User: My target is an ABM domain-containing protein from Agaricales: MGGFEDVPAQTKSGRVITVATLKINPGKEAYFEELITTTKNHALSDKEPGTFTYRTTRVLDKNGKPTGEYIIFEEYAGKAGFQEHAAQPPLQAIMAEKDVIASINLEFADEF
My starting binder is a nanobody: QVQLVESGGGLVQAEGSLRLSCLVSGDVPFSWNMGWYRQAPGKQREFVARILLFDFINYADSVRGRFTISKDNSKKTLYLQMGSLQPEDTAVYYCRLASRNDYWGQGTQVTVSS

Folding the sequences together gives this model.
Amino acid sequence: MGGFEDVPAQTKSGRVITVATLKINPGKEAYFEELITTTKNHALSDKEPGTFTYRTTRVLDKNGKPTGEYIIFEEYAGKAGFQEHAAQPPLQAIMAEKDVIASINLEFADEF
Amino acid sequence: QVQLVESGGGLVQAEGSLRLSCLVSGDVPFSWNMGWYRQAPGKQREFVARILLFDFINYADSVRGRFTISKDNSKKTLYLQMGSLQPEDTAVYYCRLASRNDYWGQGTQVTVSS
Repeated sequence: MGGFEDVPAQTKSGRVITVATLKINPGKEAYFEELITTTKNHALSDKEPGTFTYRTTRVLDKNGKPTGEYIIFEEYAGKAGFQEHAAQPPLQAIMAEKDVIASINLEFADEF
Repeated sequence: QVQLVESGGGLVQAEGSLRLSCLVSGDVPFSWNMGWYRQAPGKQREFVARILLFDFINYADSVRGRFTISKDNSKKTLYLQMGSLQPEDTAVYYCRLASRNDYWGQGTQVTVSS
């Protein structure tokens, strides 16, 4: 089950890289994009010096049309950078929404 | 493979309480979305409560204030404490673990008599 204990404490690169996959409830996509753009701008600002990468992407079908699924590519200064990002108000606001996110998956990676 | 097994359902009088448990076993994937859903006869399965990443909790409006979701990671168990039960809460309750795949338990029957 997911928790902060599942975040890698050490990586060879010294960074925690995450790939978040989110499915958004139909009709909530524009609202989600507003919220995640606020989160992205905060994450890449001086307020989060432990965030190096925050890229928001729409998943496309074979005709180039958005599916309502999103992939967020993120990179942090170790576990501490990830934890600091998790505590920021914009992300907290997204997670408080009960009717926007249908599902979420988070994977950790290390660059080679 | 992941298995979810619910328990704790039963027959209870209105205003009573029950505690549901969901034991997660097998090759448990990394998951940031676990929750409870319910289905009354002839109705669609509906959301009840969930725990998201960073322990964010959402409740359906119909159960807020009466139900409490929690988890114990050491026991690989998700809980639903149900209080102030009403006949409208009668349903089969399902545990869900959402990652790249959805995993569902078999369900446990909750029946609230008036």
Where is the site?

Expert: It spans the target's N-terminal loop (M1 to V7), helical residues F82, A86, L91, Q92, M95 and A96, loop residues E97, K98 and I101, and the strand from A102 to F108. Every structure and binding outcome here is computed rather than measured. Numbering runs sequentially along each chain, with no antibody scheme, and residues belong to the binder unless marked as the target's.

User: Do V28I and F30N in CDR1 reduce the binder's affinity?

Expert: No, predicted affinity seems steady. Neither design is placed reliably on the target, so contacts cannot explain this. The start remains the parent, the best design so far, on which replacements are made.

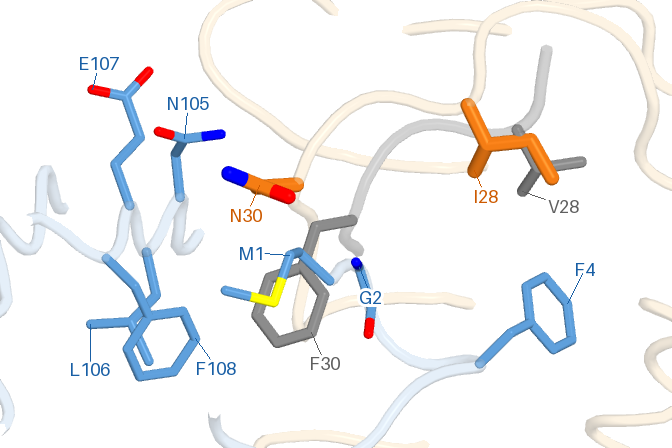
F30N and V28I near target F4, L106 and F108, with old side chains gray, new ones orange and target residues blue. Throughout, dashed lines are the polar contacts of just the one model drawn; the text counts only contacts that most of the models share.

User: Does F54Y in CDR2 retain, exceed or fall short of the parent's binding?

Expert: It is predicted to fall short. Tyrosine adds a hydroxyl to the ring, but without a dependable pose the reason is unclear.

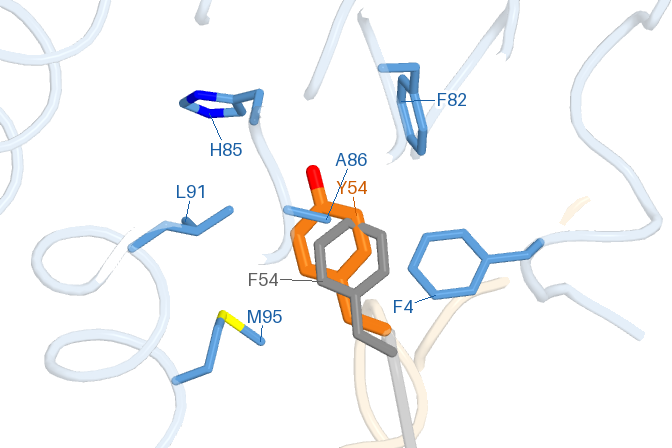
F54Y near target F4, F82, L91 and M95.

User: Would D55T in CDR2 with S99D in CDR3 raise or lower binding?

Expert: Raise it, the prediction suggests, and this design becomes the parent. A credible pose emerges, with T55 grazing target F4 and D99 grazing target N105. Removing a charge beside a phenylalanine may help, but neither replacement is tested alone.

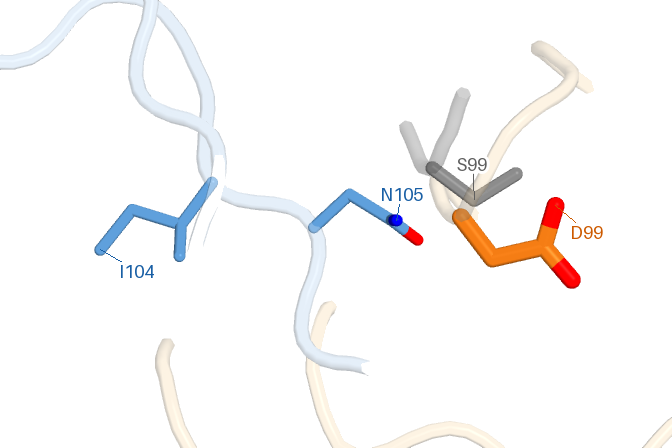
S99D beside target I104 and N105.

User: Assume F54L, N58H and Y59W are introduced in CDR2. Is binding predicted to drop?

Expert: Yes, it is predicted to drop sharply. In the parent, F54 rests against target G3, L106 and F108. N58 hydrogen-bonds to the backbone of target M95 and lies against target K98, which Y59 skims. The new design has no reliable pose, and blame cannot be divided.

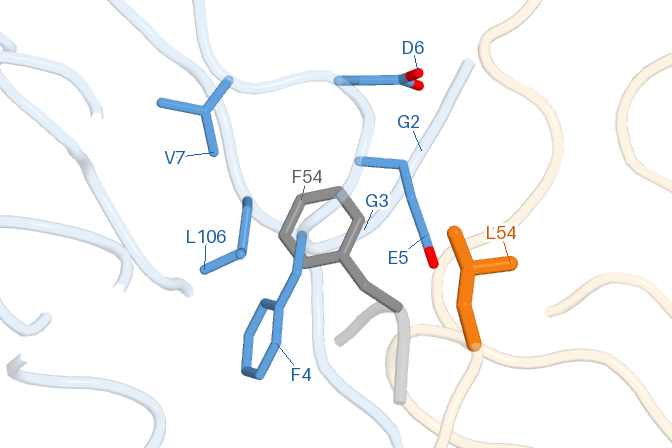
F54L near target G3, F4 and L106.

User: Do A98P and D99N in CDR3 reduce affinity?

Expert: No, modelled affinity seems steady, so the parent stays. Position 98 trades a light touch on target I104 for packing against target S103, N99 brushes target I104 and N105, and L52 meets target M95. The replaced residues have only marginal contacts, so there may be little to lose.

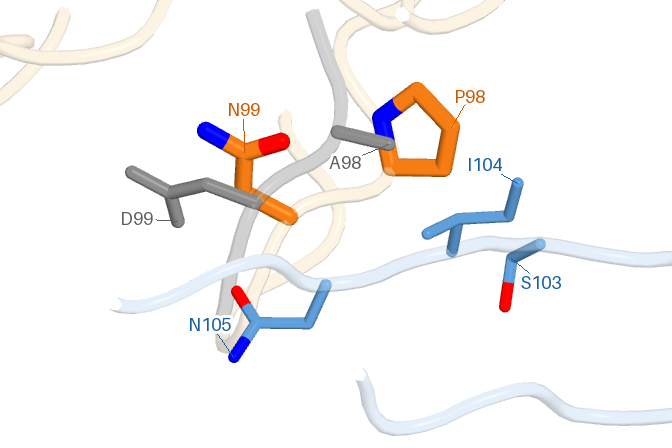
A98P and D99N beside target S103, I104 and N105.

User: Does R100G in CDR3 retain, exceed or fall short of the parent's binding?

Expert: It is predicted to fall far short. R100 lies against target N105 and forms a salt bridge with target E107. Glycine offers neither reach nor charge, and the pose becomes uncertain, suggesting that arginine anchors CDR3.

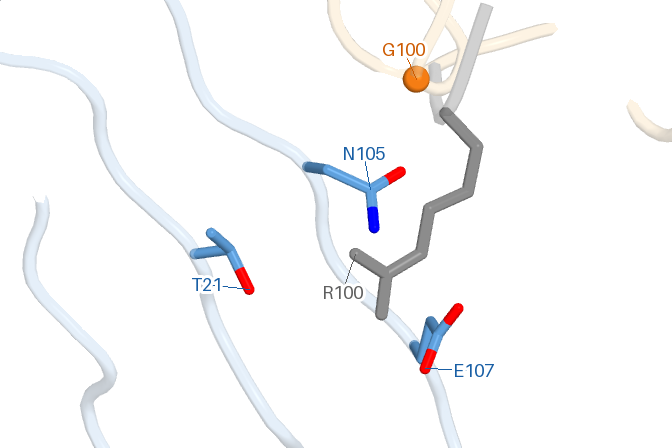
R100G laid onto the parent's pose, near target N105 and E107.

User: Would F54L with R100Y raise or lower binding?

Expert: Lower it, by prediction, and no trustworthy pose remains. Tyrosine cannot form the salt bridge with target E107, and leucine removes the ring that meets target G3, L106 and F108. Either loss could matter.

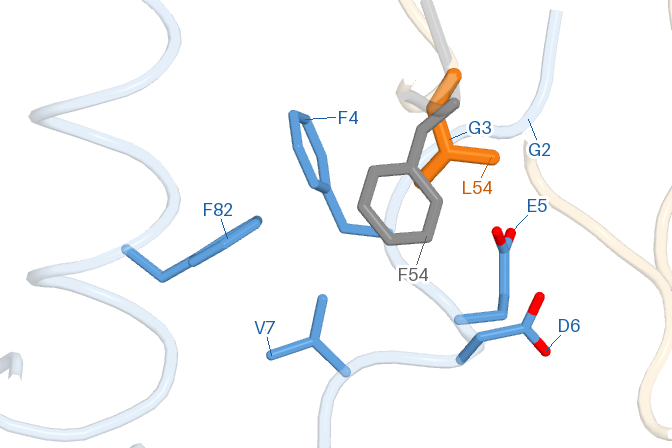
F54L laid onto the parent's pose, near target G3, F4 and F82.

User: Assume F30L, S31N and N33D are introduced in CDR1. Is binding predicted to drop?

Expert: No, it is predicted to stay level, and the parent is kept. L30 has less contact with target D6 than F30 does, while N31 just reaches that residue. D33 preserves the hydrogen bond to the backbone of target I104 and adds packing against target S103. Small gains and losses may cancel.

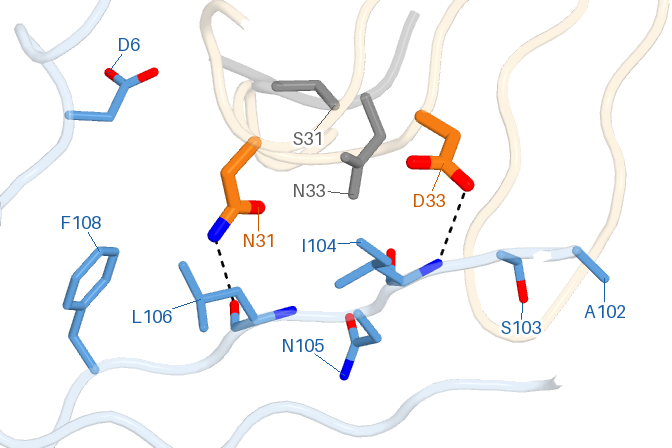
N33D and S31N near target D6, S103 and I104.

User: Do L52I and F54Y in CDR2, with D99N, reduce affinity?

Expert: No, predicted affinity increases greatly, making this the parent. Where L52 has no lasting contact, I52 nestles against the target's hydrophobic M95, I101 and I104. Y54 meets target G3, F4, F82 and L106 and hydrogen-bonds to target D6, while N99 makes a backbone hydrogen bond to target S103.

The surroundings shift too. W32 gains a hydrogen bond to target D6 and packing against target I104 and N105, whereas N33 loses its bond to target I104, and L53 and F56 lose their packing against target I104 and L91, respectively. Since F54Y alone fares worse in the starting design, its value probably depends on context, and no single replacement earns the credit.

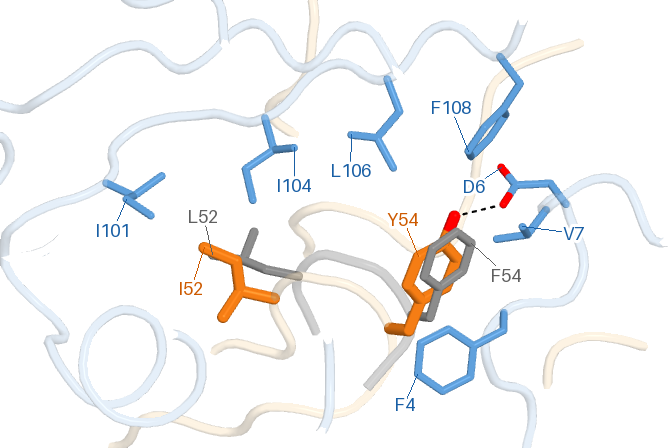
F54Y and L52I near target F4, D6, I101 and I104.

User: Does S31T with I52M retain, exceed or fall short of the parent's binding?

Expert: It is expected to fall far short. T31 loses serine's hydrogen bond to target E5. M52 keeps target I104 but loses target M95 and I101, and W32 gives up target D6, I104 and N105. New packing by F30 and L53 apparently cannot compensate. Flexible methionine may fit the patch less well than branched isoleucine, though S31T could also contribute.

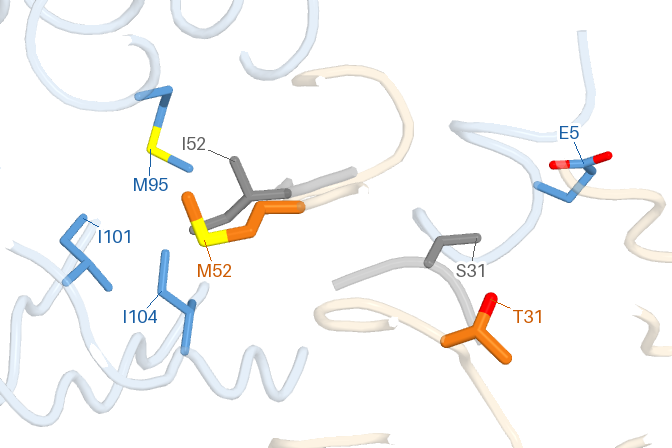
I52M and S31T near target E5, M95, I101 and I104.

User: Would W32F, F56Y and A98L, one in each CDR, raise or lower binding?

Expert: Lower it considerably, the prediction suggests. F32 holds none of tryptophan's contacts, and L98 loses alanine's backbone-to-backbone hydrogen bond with target I104. I52 also leaves target M95, and Y54 loses its bond to target D6. Y56 adds a hydrogen bond to the backbone of target A86, but the wider disruption seems to outweigh it.

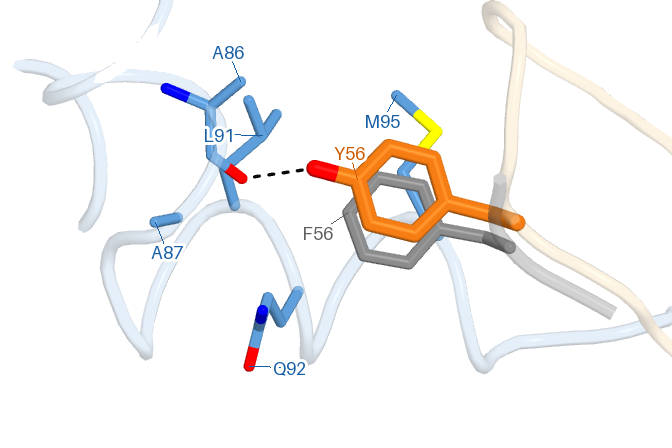
F56Y near target A86, Q92 and M95.

User: Assume N99S and R100E are introduced. Is binding predicted to drop?

Expert: Yes, a steep drop is predicted, with no settled pose. In the parent, N99 bonds to target S103 and R100 pairs with target E107. Glutamate would face a like charge, so repulsion is plausible, although its effect is not separated from that of N99S.

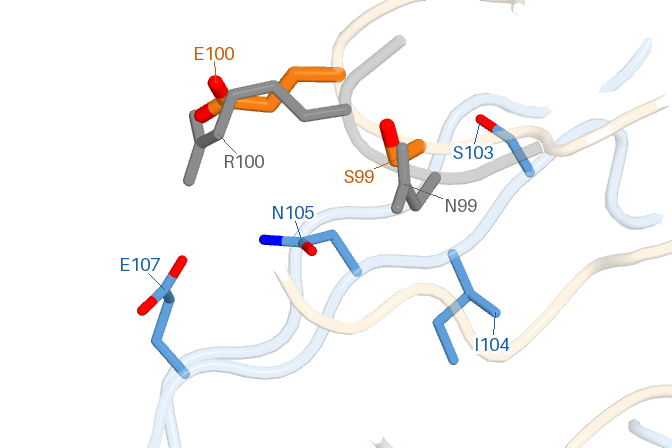
R100E and N99S near target S103, N105 and E107.

User: Do Y54N, F56D and N99G reduce affinity?

Expert: Yes, computed affinity decreases greatly, and placement becomes unreliable. The design gives up the Y54 ring against the target's N-terminal loop and the F56 ring against target Q92 and M95. Small polar side chains probably cannot cover these surfaces, and glycine may loosen CDR3.

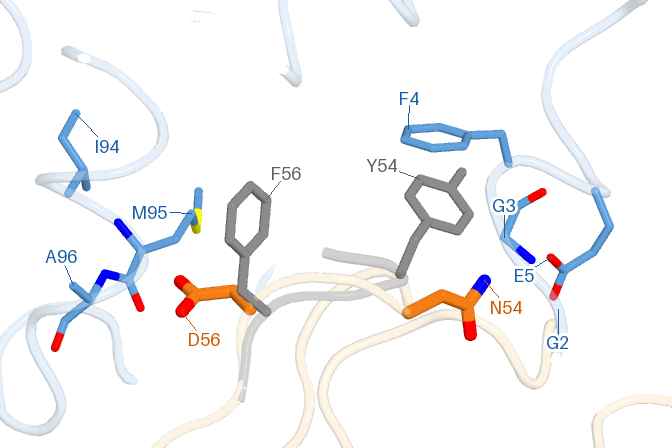
Y54N and F56D laid onto the parent's pose, near target G3, F4 and M95.

User: Does A98P alone retain, exceed or fall short of this parent's binding?

Expert: It is predicted to fall far short, with no dependable pose. Here A98 shares a backbone hydrogen bond with target I104. Proline lacks an amide hydrogen and restricts the backbone, so it probably disrupts that pairing. The earlier parent lacks this bond, which may explain why it tolerates A98P alongside D99N.

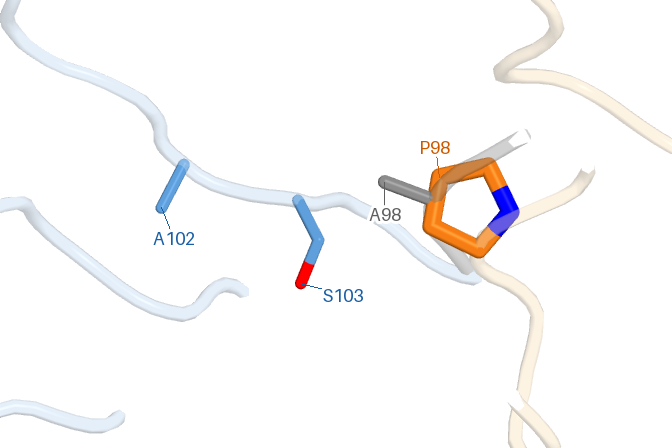
A98P beside target A102 and S103.

User: Would W32L raise or lower binding?

Expert: Raise it, by prediction, and this becomes the parent. L32 sits against target N105 and L106, giving up tryptophan's contact with target I104 and hydrogen bond to target D6. T55 now presses against target F4, while A98 loses its packing against target S103. Given that F32 makes no lasting contact in the earlier combination, a compact aliphatic side chain may suit this strand better than a ring.

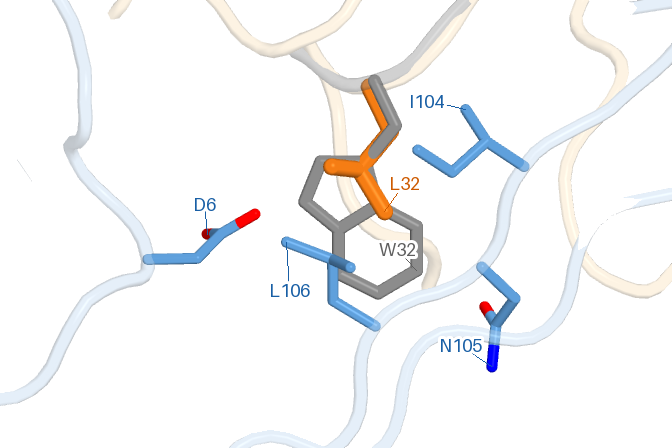
W32L near target D6, I104, N105 and L106.

User: Assume M34I is introduced in CDR1. Is binding predicted to drop?

Expert: No, it is predicted to rise, and M34I joins the parent. Neither side chain stays in touch with the target, so contacts do not explain the gain. Isoleucine might support the loop from within.

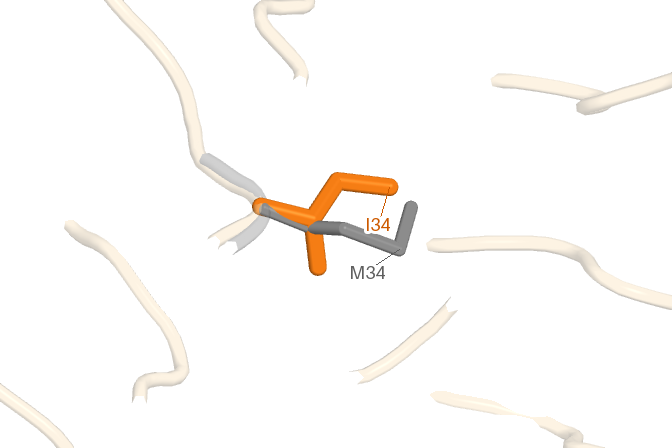
M34I, with no target residue close enough to be drawn.

User: Do R50K and F56L in CDR2 reduce affinity?

Expert: Yes, predicted affinity decreases sharply. R50 hydrogen-bonds to the backbone of target E97 and I101, whereas K50 only skims target K98 and I101, perhaps because it lacks arginine's broad array of donors. L56 still meets target Q92 and M95. Despite new packing elsewhere, I52 loses target I101, and Y54 loses target E5 and its bond to target D6.

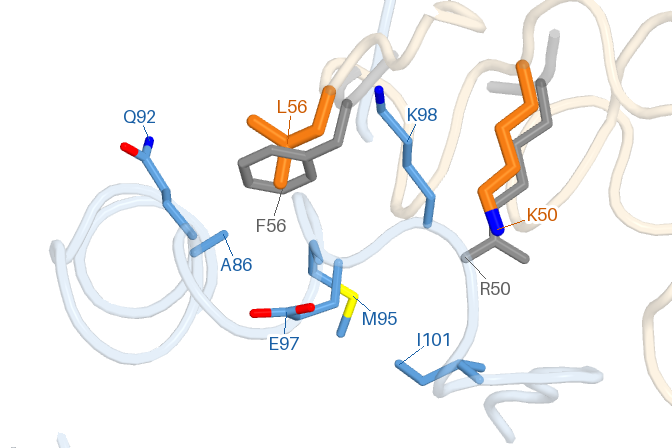
F56L and R50K near target Q92, M95, E97 and I101.

User: Does N58F retain, exceed or fall short of the parent's binding?

Expert: It is modelled to fall far short. F58 lies against target M95 and A96, but loses asparagine's hydrogen bond to the backbone of target M95 and its contact with target K98. I52 also leaves target I101. Hydrophobic bulk seems a poor substitute for this polar contact.

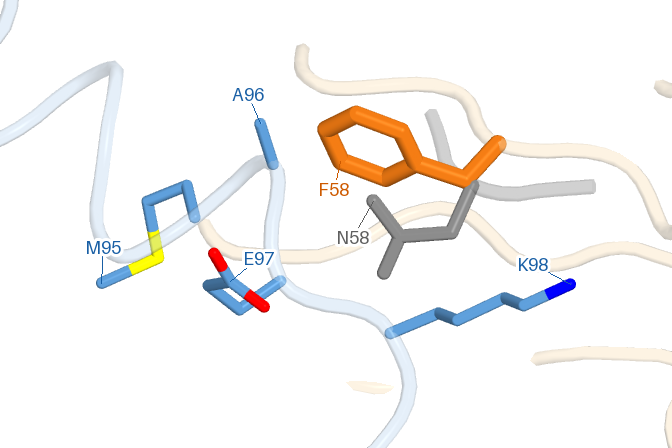
N58F near target M95, A96 and K98.

User: Would N33G, F56L and Y59F raise or lower binding?

Expert: Lower it greatly, the prediction suggests. G33 loses the hydrogen bond to the backbone of target A102, and L56 keeps target M95 but loses target Q92. F59 grazes target K98 as tyrosine does, and Y54 gains target V7. Positions 33 and 56 are the likelier causes, though neither is isolated.

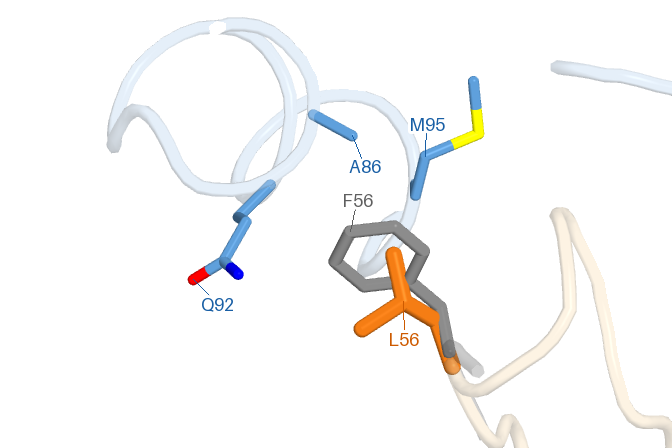
F56L near target A86, Q92 and M95.

User: Which design is best overall?

Expert: The one carrying W32L, M34I, L52I, F54Y, D55T and S99N. It has a confidently modelled interface and is predicted to bind far better than the start.
Its sequence is: QVQLVESGGGLVQAEGSLRLSCLVSGDVPFSLNIGWYRQAPGKQREFVARIILYTFINYADSVRGRFTISKDNSKKTLYLQMGSLQPEDTAVYYCRLANRNDYWGQGTQVTVSS

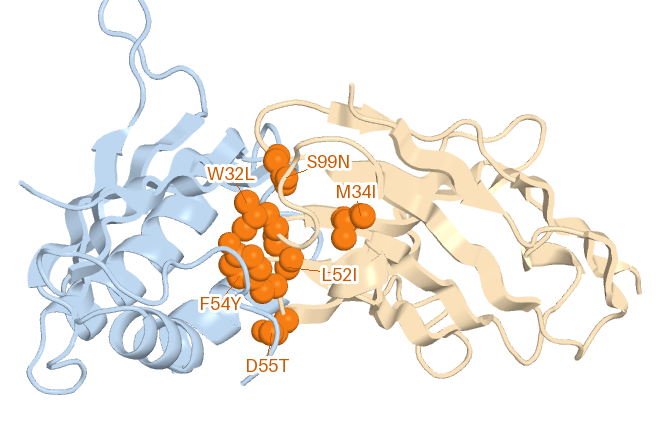
The whole final complex, with the target pale blue, the binder pale orange and side chains that differ from the start as orange spheres.

User: What does this target want from a binder?

Expert: The predictions favor a hydrophobic center in CDR2: branched I52 against target M95, I101 and I104, aromatic F56 against target Q92 and M95, and Y54 on the target's N-terminal loop, bonded to target D6. Neutral T55 lies against target F4. Most of this evidence comes from combined replacements.

Around that center, they favor polar side chains that hold the target's backbone: R50 at target E97 and I101, N58 at target M95, and N33 at target A102. Along the target's strand, they favor aliphatic L32, small A98 with its backbone free to pair with target I104, and positive R100 opposite target E107. S31 and framework N73 bond to target E5, framework F47 and D61 meet target K98, and I34 is preferred without direct contact.

In this pose, the predictions argue against proline at 98, phenylalanine at 58 and losing arginine at 100. Less directly, they discourage methionine at 52, lysine at 50, glycine at 33 and removing the rings at 54 and 56.